# Substitutions in a minibinder against flagellar FliJ

The target is the flagellar protein FliJ from an unclassified Marivita.

Target sequence: MDKRFEKTREVLDARVQLLEARLATELRLKRELRSKQIAITEQGDALSASLQENATKQPHAFHFHEAYLHKLAEDQRRLQPILAQAALQRLHVQDRLKDALRQRLGLTLYLDRKANDARSRDDDENGAQVLFELMKRR

Starting binder sequence: MEQIRAALASARRILRAVRPNIEIFGSDRFSDNPPPFRNLLDKFRKVERMLEEYIRSQEEKLKELE

The two are predicted to dock like this:
Amino acid sequence: MDKRFEKTREVLDARVQLLEARLATELRLKRELRSKQIAITEQGDALSASLQENATKQPHAFHFHEAYLHKLAEDQRRLQPILAQAALQRLHVQDRLKDALRQRLGLTLYLDRKANDARSRDDDENGAQVLFELMKRR
Amino acid sequence: MEQIRAALASARRILRAVRPNIEIFGSDRFSDNPPPFRNLLDKFRKVERMLEEYIRSQEEKLKELE
Repeated sequence: MDKRFEKTREVLDARVQLLEARLATELRLKRELRSKQIAITEQGDALSASLQENATKQPHAFHFHEAYLHKLAEDQRRLQPILAQAALQRLHVQDRLKDALRQRLGLTLYLDRKANDARSRDDDENGAQVLFELMKRR
Repeated sequence: MEQIRAALASARRILRAVRPNIEIFGSDRFSDNPPPFRNLLDKFRKVERMLEEYIRSQEEKLKELE
């Protein structure tokens, strides 16, 4: 096997492994942020239920609710841009991983074809063209 | 009479605090529209309606007591 193809294969494998690790990190962050969304929702449900119960009975008790309503709005306002940024980072990593996997598949298919054509003396010229195309797509 | 005016002031403060939550939960331009936030929006809109009805009722009572 040509040393250039061995090095390219090693680089692509390492890049796929790195991107897979990065994607796992981004998915863990997604789960953590989802837990924060659930907590805000539970707090909002309790607050809305308490307001519905007290809206017509004890209006002076609403002082406790005012501070809590401000906190709820602030927590949600703070979480929204974090969610948006995390989603964009996750999509970026997914796109890079898809590209790396596509390049590795292309190299694998070329190497399988070259192995089948090993009885042919033309393989070196074809290999140079495939490697050239793979490097151009990066 | 003063009790009604205090109740109106308190209810109006709470209504002003509820409405920003409705705006935040109803506007989601940077993330998925998760179902928990949509359900909460509906619940806060119900609270808004209940407070508006309560305020209207207390204003009518105040006019009758003139």

All structures and binding effects are computed rather than measured, and may be mistaken.

## The two binder helices

In trial 1, binder Pro36 to Arg is predicted to strengthen binding. Pro36, in helix 2, rests against target Thr41, which the arginine only grazes. Elsewhere, binder Lys43 gains a backbone hydrogen bond with target Gln52, and binder Ala7 loses its packing against target Pro59. These contacts do not clearly explain the gain, though removing proline may let the helix settle differently. The variant becomes the template, the best design so far, on which further substitutions are made.

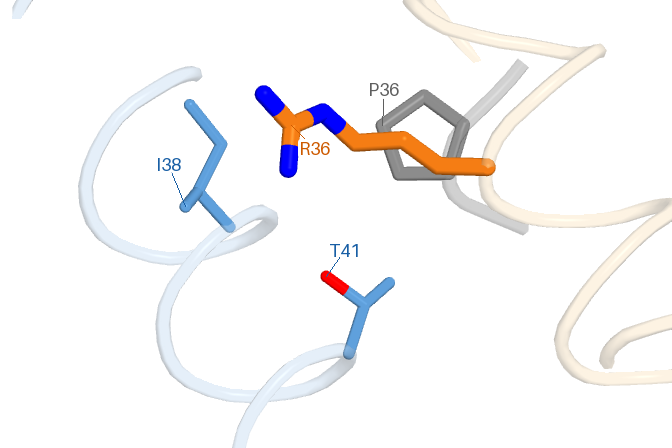
Binder Pro36 to Arg beside target Ile38 and Thr41, with the old side chain gray, the new one orange and target residues blue. These views use one predicted model apiece and draw its polar contacts as dashes; some don't hold up in repeat predictions, and the text doesn't count them.

Applied together in trial 2, Asn21 to Ala, Ile24 to Val, Phe30 to Ala and Ser31 to Thr are predicted to be detrimental to binding. In helix 1, Ala21 loses the asparagine's hydrogen bond to the backbone of target Leu69, while Val24 still meets target Gln76 and Arg77. In the loop, Ala30 gives up target Ala84 and Thr31 finds no lasting partner. The missing amide and ring may both contribute, and the template is retained.

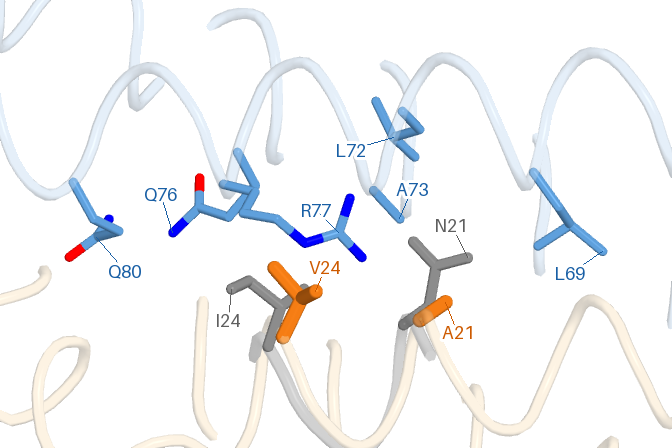
Binder Ile24 to Val and Asn21 to Ala near target Leu69, Ala73, Gln76 and Arg77.

With Ala7 to Thr, Asn33 to Ser, Phe37 to Asn and Val47 to Asn in trial 3, the modelled grip on the target tightens. Val47 lay against target Ser48, Leu51 and Gln52; Asn47 keeps the first two contacts and hydrogen-bonds to Gln52 and to both the side chain and backbone of Ser48. Asn37 trades aromatic packing for a hydrogen bond to target Thr41, Thr7 settles against target Pro59, and Ser33 has no stable contact. Matching polar groups to a polar surface plausibly helps, but no substitution is isolated. All four join Arg36 in the template.

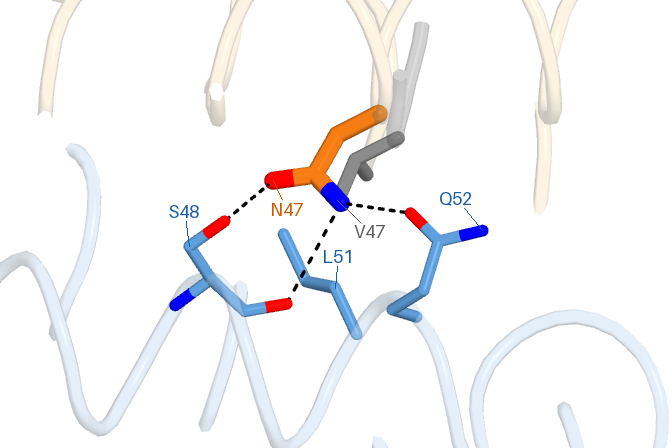
Binder Val47 to Asn with target Ser48, Leu51 and Gln52.

## Helix 1, the loop and neighbouring positions

In trial 4, Arg16 to Ala, Ile24 to Lys, Phe25 to Val and Ser31 to Glu are predicted to weaken binding greatly. No reliable bound structure emerges. In the template, Ile24 lies along target Ala73, Gln76, Arg77 and Gln80, and Phe25 covers target Ile40, Leu72 and Gln76. Adding charge and removing bulk here probably matter more than changing the largely unengaged positions 16 and 31.

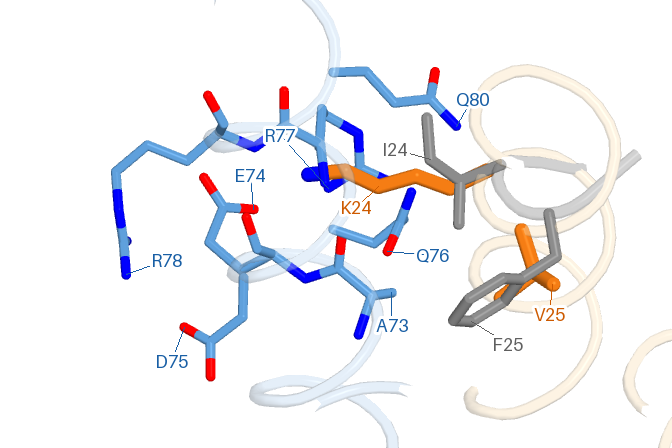
Binder Ile24 to Lys and Phe25 to Val, overlaid on the template's pose, near target Ala73, Gln76, Arg77 and Gln80.

Applied in trial 5, Gln3 to Glu, Ile14 to Val, Phe30 to Glu and Ser33 to Asp are predicted to be about neutral for binding and are not kept. Val14 retains target Leu51 and adds Phe62, while Glu30 meets target Leu83 and Ala84 as the ring did, suggesting that this loop site need not be aromatic. Position 3 stays off the target, and Asp33 only brushes target Arg34.

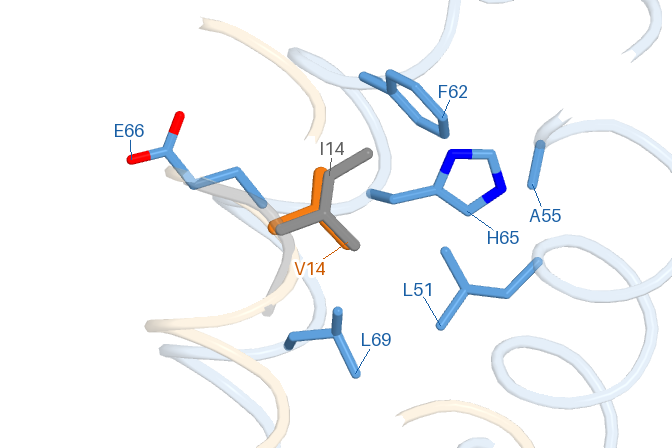
Binder Ile14 to Val near target Leu51, Phe62 and Leu69.

With Asn21 to Phe, Phe25 to Gly, Leu40 to Phe and Lys43 to Asp in trial 6, the predicted grip loosens sharply. The binder cannot be placed with confidence. Phe21 lacks the amide that bonded to the target backbone at Leu69 and Ala73, and Gly25 has no side chain to pack. In helix 2, Phe40 may crowd target Gly44, while Asp43 would face target Asp45 with a like charge where lysine formed a salt bridge.

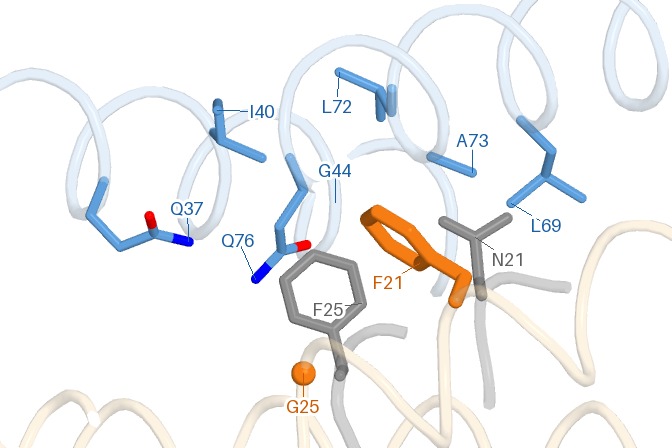
Binder Asn21 to Phe and Phe25 to Gly near target Ile40, Leu69, Leu72 and Ala73.

In trial 7, Thr7 to Glu, Ile14 to Val, Pro20 to Met and Arg36 to Leu are predicted to leave binding essentially unchanged. Glu7 loses target Pro59, and Leu36 only skims target Thr41, where arginine now packs in the template. Val14 shifts from target Leu51 to Phe62 and Glu66, and Met20 gains packing against target His70 and Ala73. Gains and losses may offset each other, and the template stands.

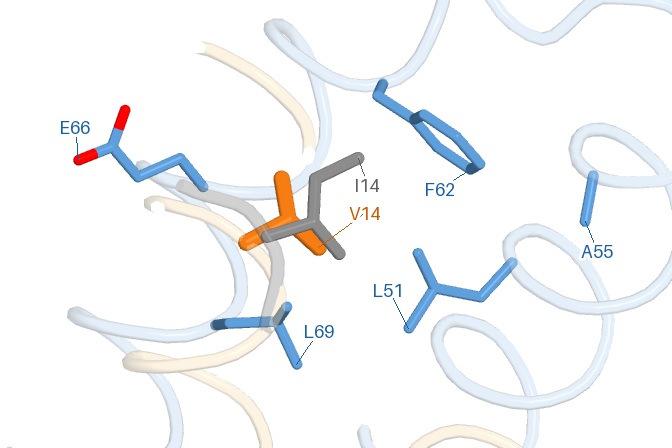
Binder Ile14 to Val beside target Leu51, Phe62 and Glu66.

Applied in trial 8, Asn21 to Asp, Phe25 to Leu, Phe30 to Asn and Asp32 to Glu are predicted to be highly detrimental to binding. The modelled complex is too uncertain to read. Aspartate resembles asparagine in shape, but its charged side chain cannot donate hydrogen bonds to target backbone carbonyls. Leu25 may also fill the ring's site poorly, and effects of the two loop substitutions cannot be separated out.

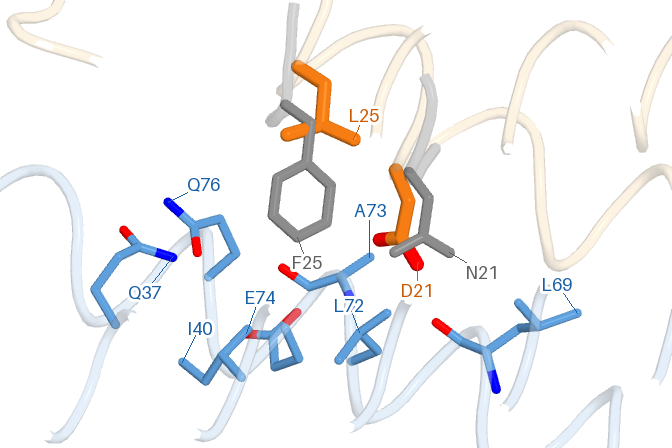
Binder Asn21 to Asp and Phe25 to Leu, overlaid on the template's pose, near target Ile40, Leu69, Leu72 and Ala73.

## Around target Ser48, Leu51 and Pro59

With Gln3 to Thr, Ile14 to Phe, Lys46 to Gln and Leu51 to Met in the binder in trial 9, the computed grip loosens greatly. Several contacts nevertheless appear: Phe14 adds target Leu69, Met51 reaches target Phe62, and Gln46 hydrogen-bonds to target Gln52, which lysine leaned against. Position 3 remains free. However, binder Asn47 loses its packing and backbone hydrogen bond at target Ser48. One reading is that added bulk between the chains displaces helix 2.

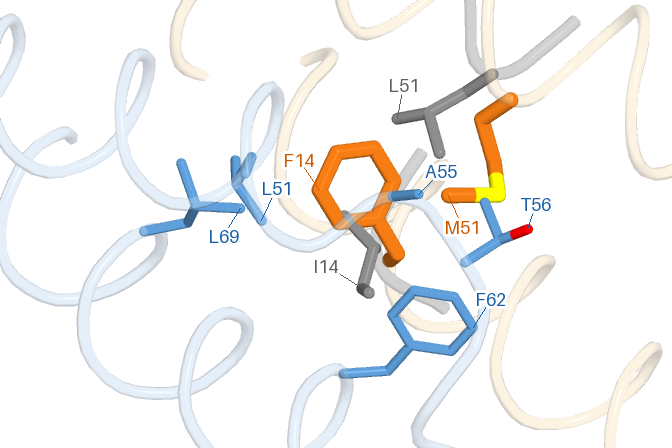
Binder Ile14 to Phe and Leu51 to Met near target Leu51, Phe62 and Leu69.

In trial 10, Ile14 to Val alone is predicted to leave binding about the same. Valine keeps target Leu51 and adds Phe62, His65 and Glu66, while binder Ser10 loses its hydrogen bond to target Pro59. Either branched aliphatic side chain appears to suit this site, and the template keeps isoleucine.

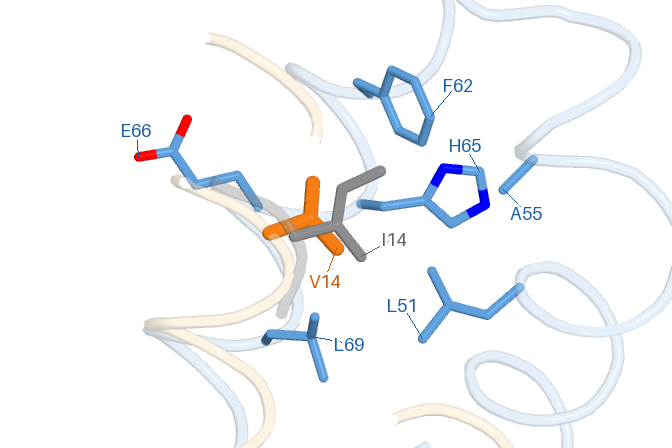
Binder Ile14 to Val with target Leu51, Phe62, His65 and Glu66.

Applied in trial 11, Thr7 to Val is predicted to be neutral for binding. Both side chains have a similar shape and sit against target Pro59, so the hydroxyl seems dispensable. Thr7 stays.

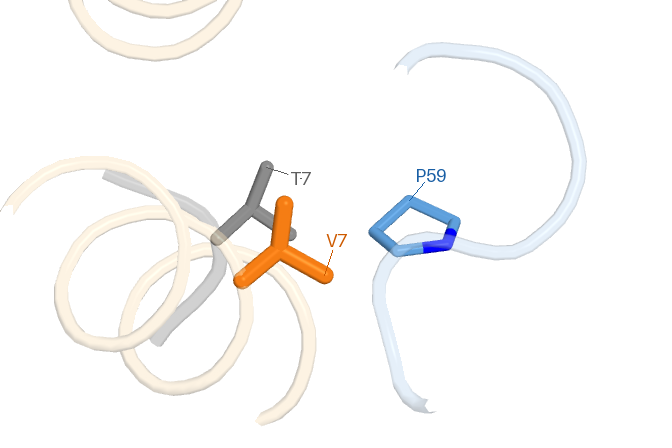
Binder Thr7 to Val beside target Pro59.

With Asp28 to Ile, Lys43 to Gly, Phe44 to Ser and Met50 to Glu in trial 12, the predicted grip loosens severely. No dependable binding arrangement is found. Asp28 was peripheral, but Lys43 paired with target Asp45, Phe44 spanned target Gly44, Ser48, Leu69 and Leu72, and Met50 met target Gln52 and Thr56. Losing a ring that bridges two target helices is a likely cost, and glycine may also destabilize helix 2.

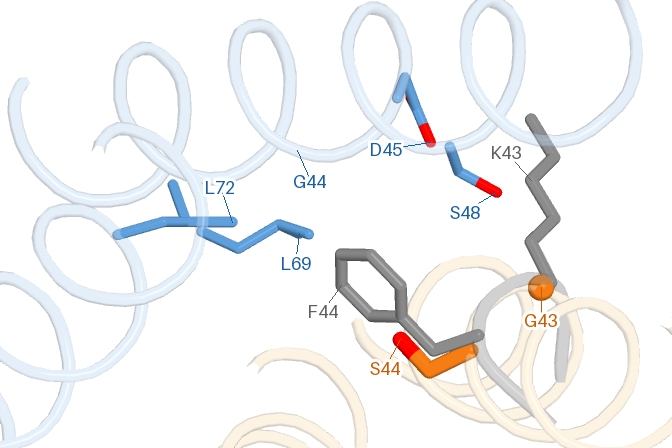
Binder Phe44 to Ser and Lys43 to Gly, overlaid on the template's pose, near target Gly44, Asp45, Leu69 and Leu72.

In trial 13, Ala6 to Ser is predicted to have little effect on binding and is not adopted. Alanine only grazes target His60 and serine makes no persistent contact, consistent with a tolerant position at the rim of the interface.

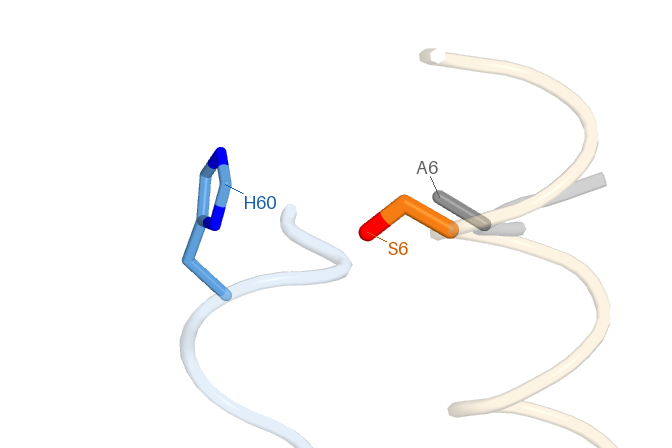
Binder Ala6 to Ser near target His60.

Applied in trial 14, Ala17 to His, Ile24 to Leu, Asn47 to Tyr and Tyr54 to Ser are predicted to be strongly detrimental to binding. The binder's placement becomes uncertain. Histidine may not fit where Ala17 sat close to target Glu66, Leu69 and His70, and Tyr47 is unlikely to reproduce the amide's bonds to target Ser48 and Gln52. Leu24 reshapes a broad contact, and Ser54 lacks the ring that met target Thr56.

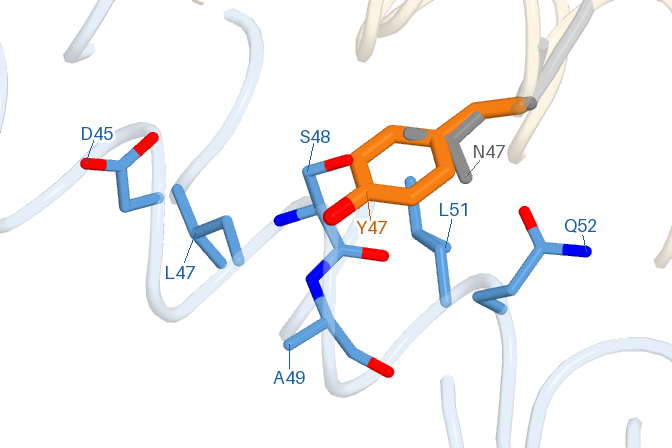
Binder Asn47 to Tyr, overlaid on the template's pose, near target Ser48, Leu51 and Gln52.

With Ser10 to Gly in trial 15, the modelled grip neither tightens nor loosens appreciably. Serine rests on target Pro59 and hydrogen-bonds to its backbone, whereas glycine hardly reaches it. The bond apparently contributes little, though the template keeps Ser10.

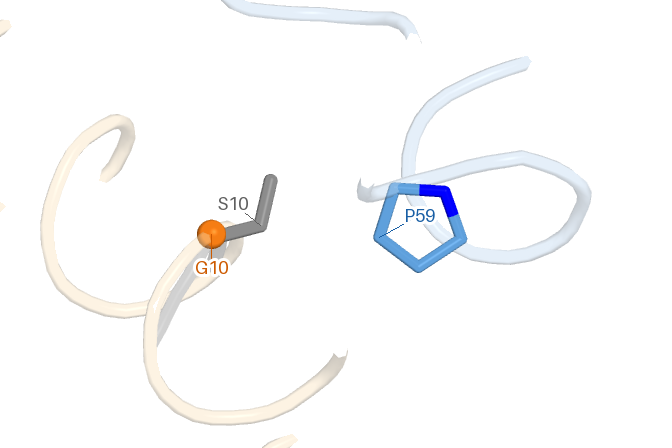
Binder Ser10 to Gly beside target Pro59.

## Around target Ile40, Thr41 and Gln76

In trial 16, Phe25 to Ser is predicted to weaken binding. Packing against target Ile40, Leu72 and Gln76 shrinks to a glancing contact with Gln76, and binder Asn21 loses its bond to the backbone of target Ala73. This single substitution suggests that the ring both covers a hydrophobic patch and helps seat helix 1.

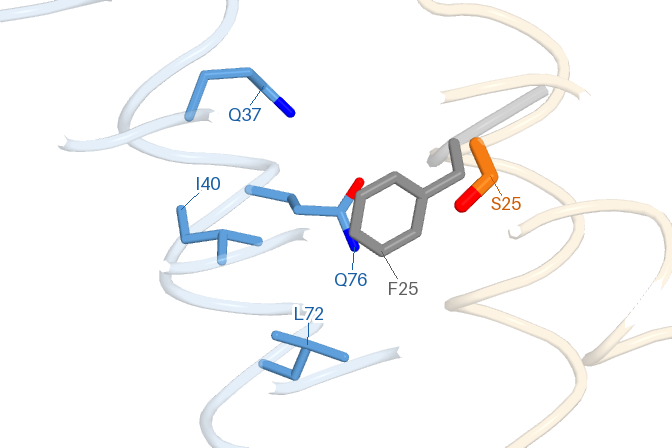
Binder Phe25 to Ser with target Gln37, Ile40, Leu72 and Gln76.

Applied in trial 17, Ser33 to Asp is predicted to be neutral for binding and is not carried forward. The previously free loop position now brushes target Arg34 without forming a salt bridge. Binder Asn37 loses its hydrogen bond to target Thr41, as it also does in trial 5, suggesting that this bond is not essential.

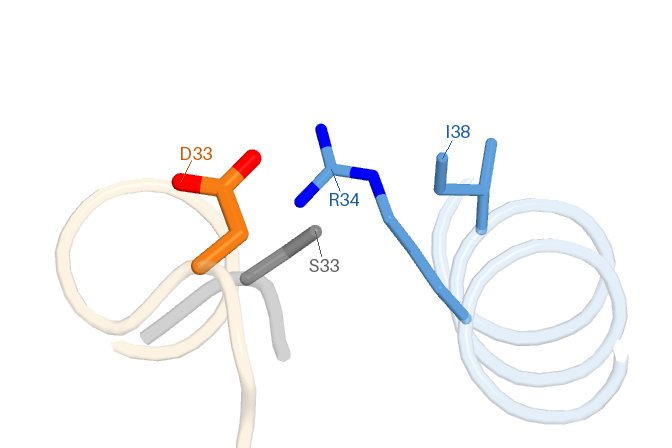
Binder Ser33 to Asp near target Arg34 and Ile38.

With Ile24 to Phe, Arg36 to Lys, Phe44 to Asn and Leu51 to Phe in the binder in trial 18, the expected grip loosens greatly. No trustworthy complex results. Lys36 conserves charge, but Asn44 offers a small polar group where a ring met target Leu69 and Leu72. New rings at binder positions 24 and 51 may also crowd the interface.

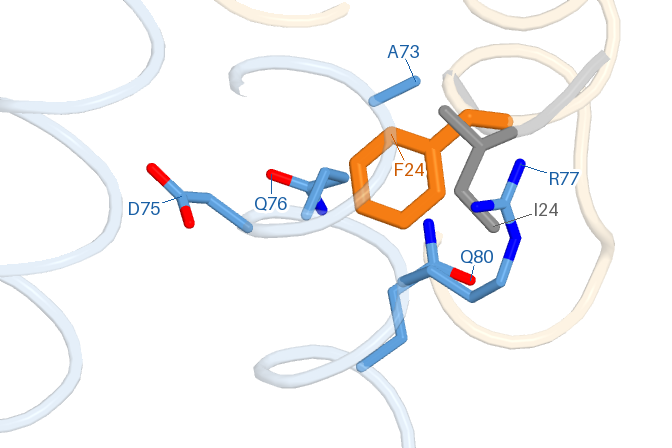
Binder Ile24 to Phe, overlaid on the template's pose, near target Ala73, Gln76, Arg77 and Gln80.

In trial 19, Val18 to Trp, Ile24 to Tyr, Asn37 to His and Leu40 to Lys are predicted to weaken binding severely. The bound geometry is unresolved. Trp18 adds bulk near target Leu51 and Leu69, Tyr24 replaces a compact packing residue, and His37 alters the partner of target Thr41. Lys40 could bury a charge where leucine lay over target Thr41, Gly44 and Asp45. Any of these may contribute.

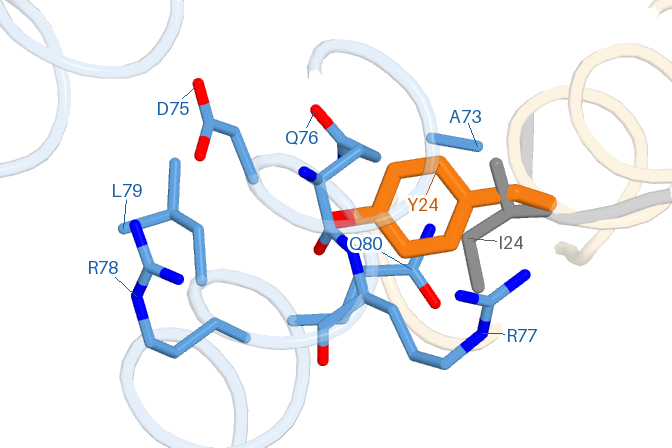
Binder Ile24 to Tyr, overlaid on the template's pose, near target Ala73, Gln76, Arg77 and Gln80.

## The whole interface

The best design is the template from trial 3, carrying Ala7 to Thr, Asn33 to Ser, Pro36 to Arg, Phe37 to Asn and Val47 to Asn. It is predicted to bind far better than the starting binder, with a confidently modelled interface.

Final binder sequence: MEQIRATLASARRILRAVRPNIEIFGSDRFSDSPPRNRNLLDKFRKNERMLEEYIRSQEEKLKELE

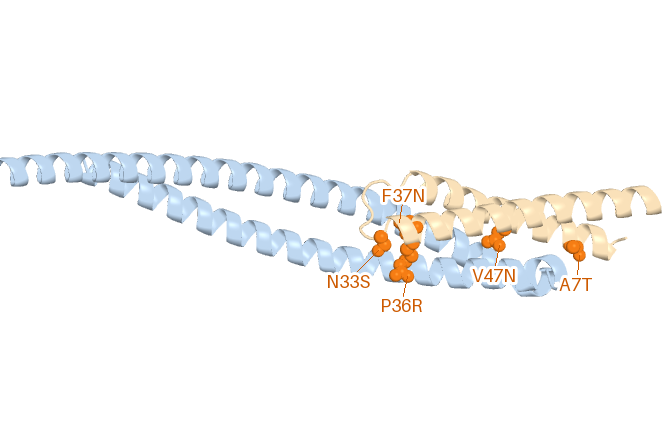
The final complex, with the target pale blue, the binder pale orange and side chains that differ from the start as orange spheres.

The predictions favor a hydrophobic centre flanked by well-placed polar groups. The clearest case is binder Phe25, a large ring over target Ile40 and Leu72. Combined substitutions also support keeping an aromatic Phe44, aliphatic Ile24 and Leu40, and a small Ala17. Among polar contacts, they favor Asn21 against the backbone of target Leu69 and Ala73, Asn47 against target Ser48 and Gln52, and a positive Lys43 opposite target Asp45, though none is tested alone. Arginine is favored over proline at binder position 36, but leucine's tolerance in one combination suggests the charge is not required.

Binder position 14 accepts isoleucine or valine, and positions 6, 7, 10 and 33 tolerate the single substitutions tried. The predictions argue against shrinking the central rings, removing the amides at 21 and 47, placing an acid opposite target Asp45, or adding bulk at binder positions 14, 17, 18 and 24. Extra contacts alone do not ensure stronger predicted binding.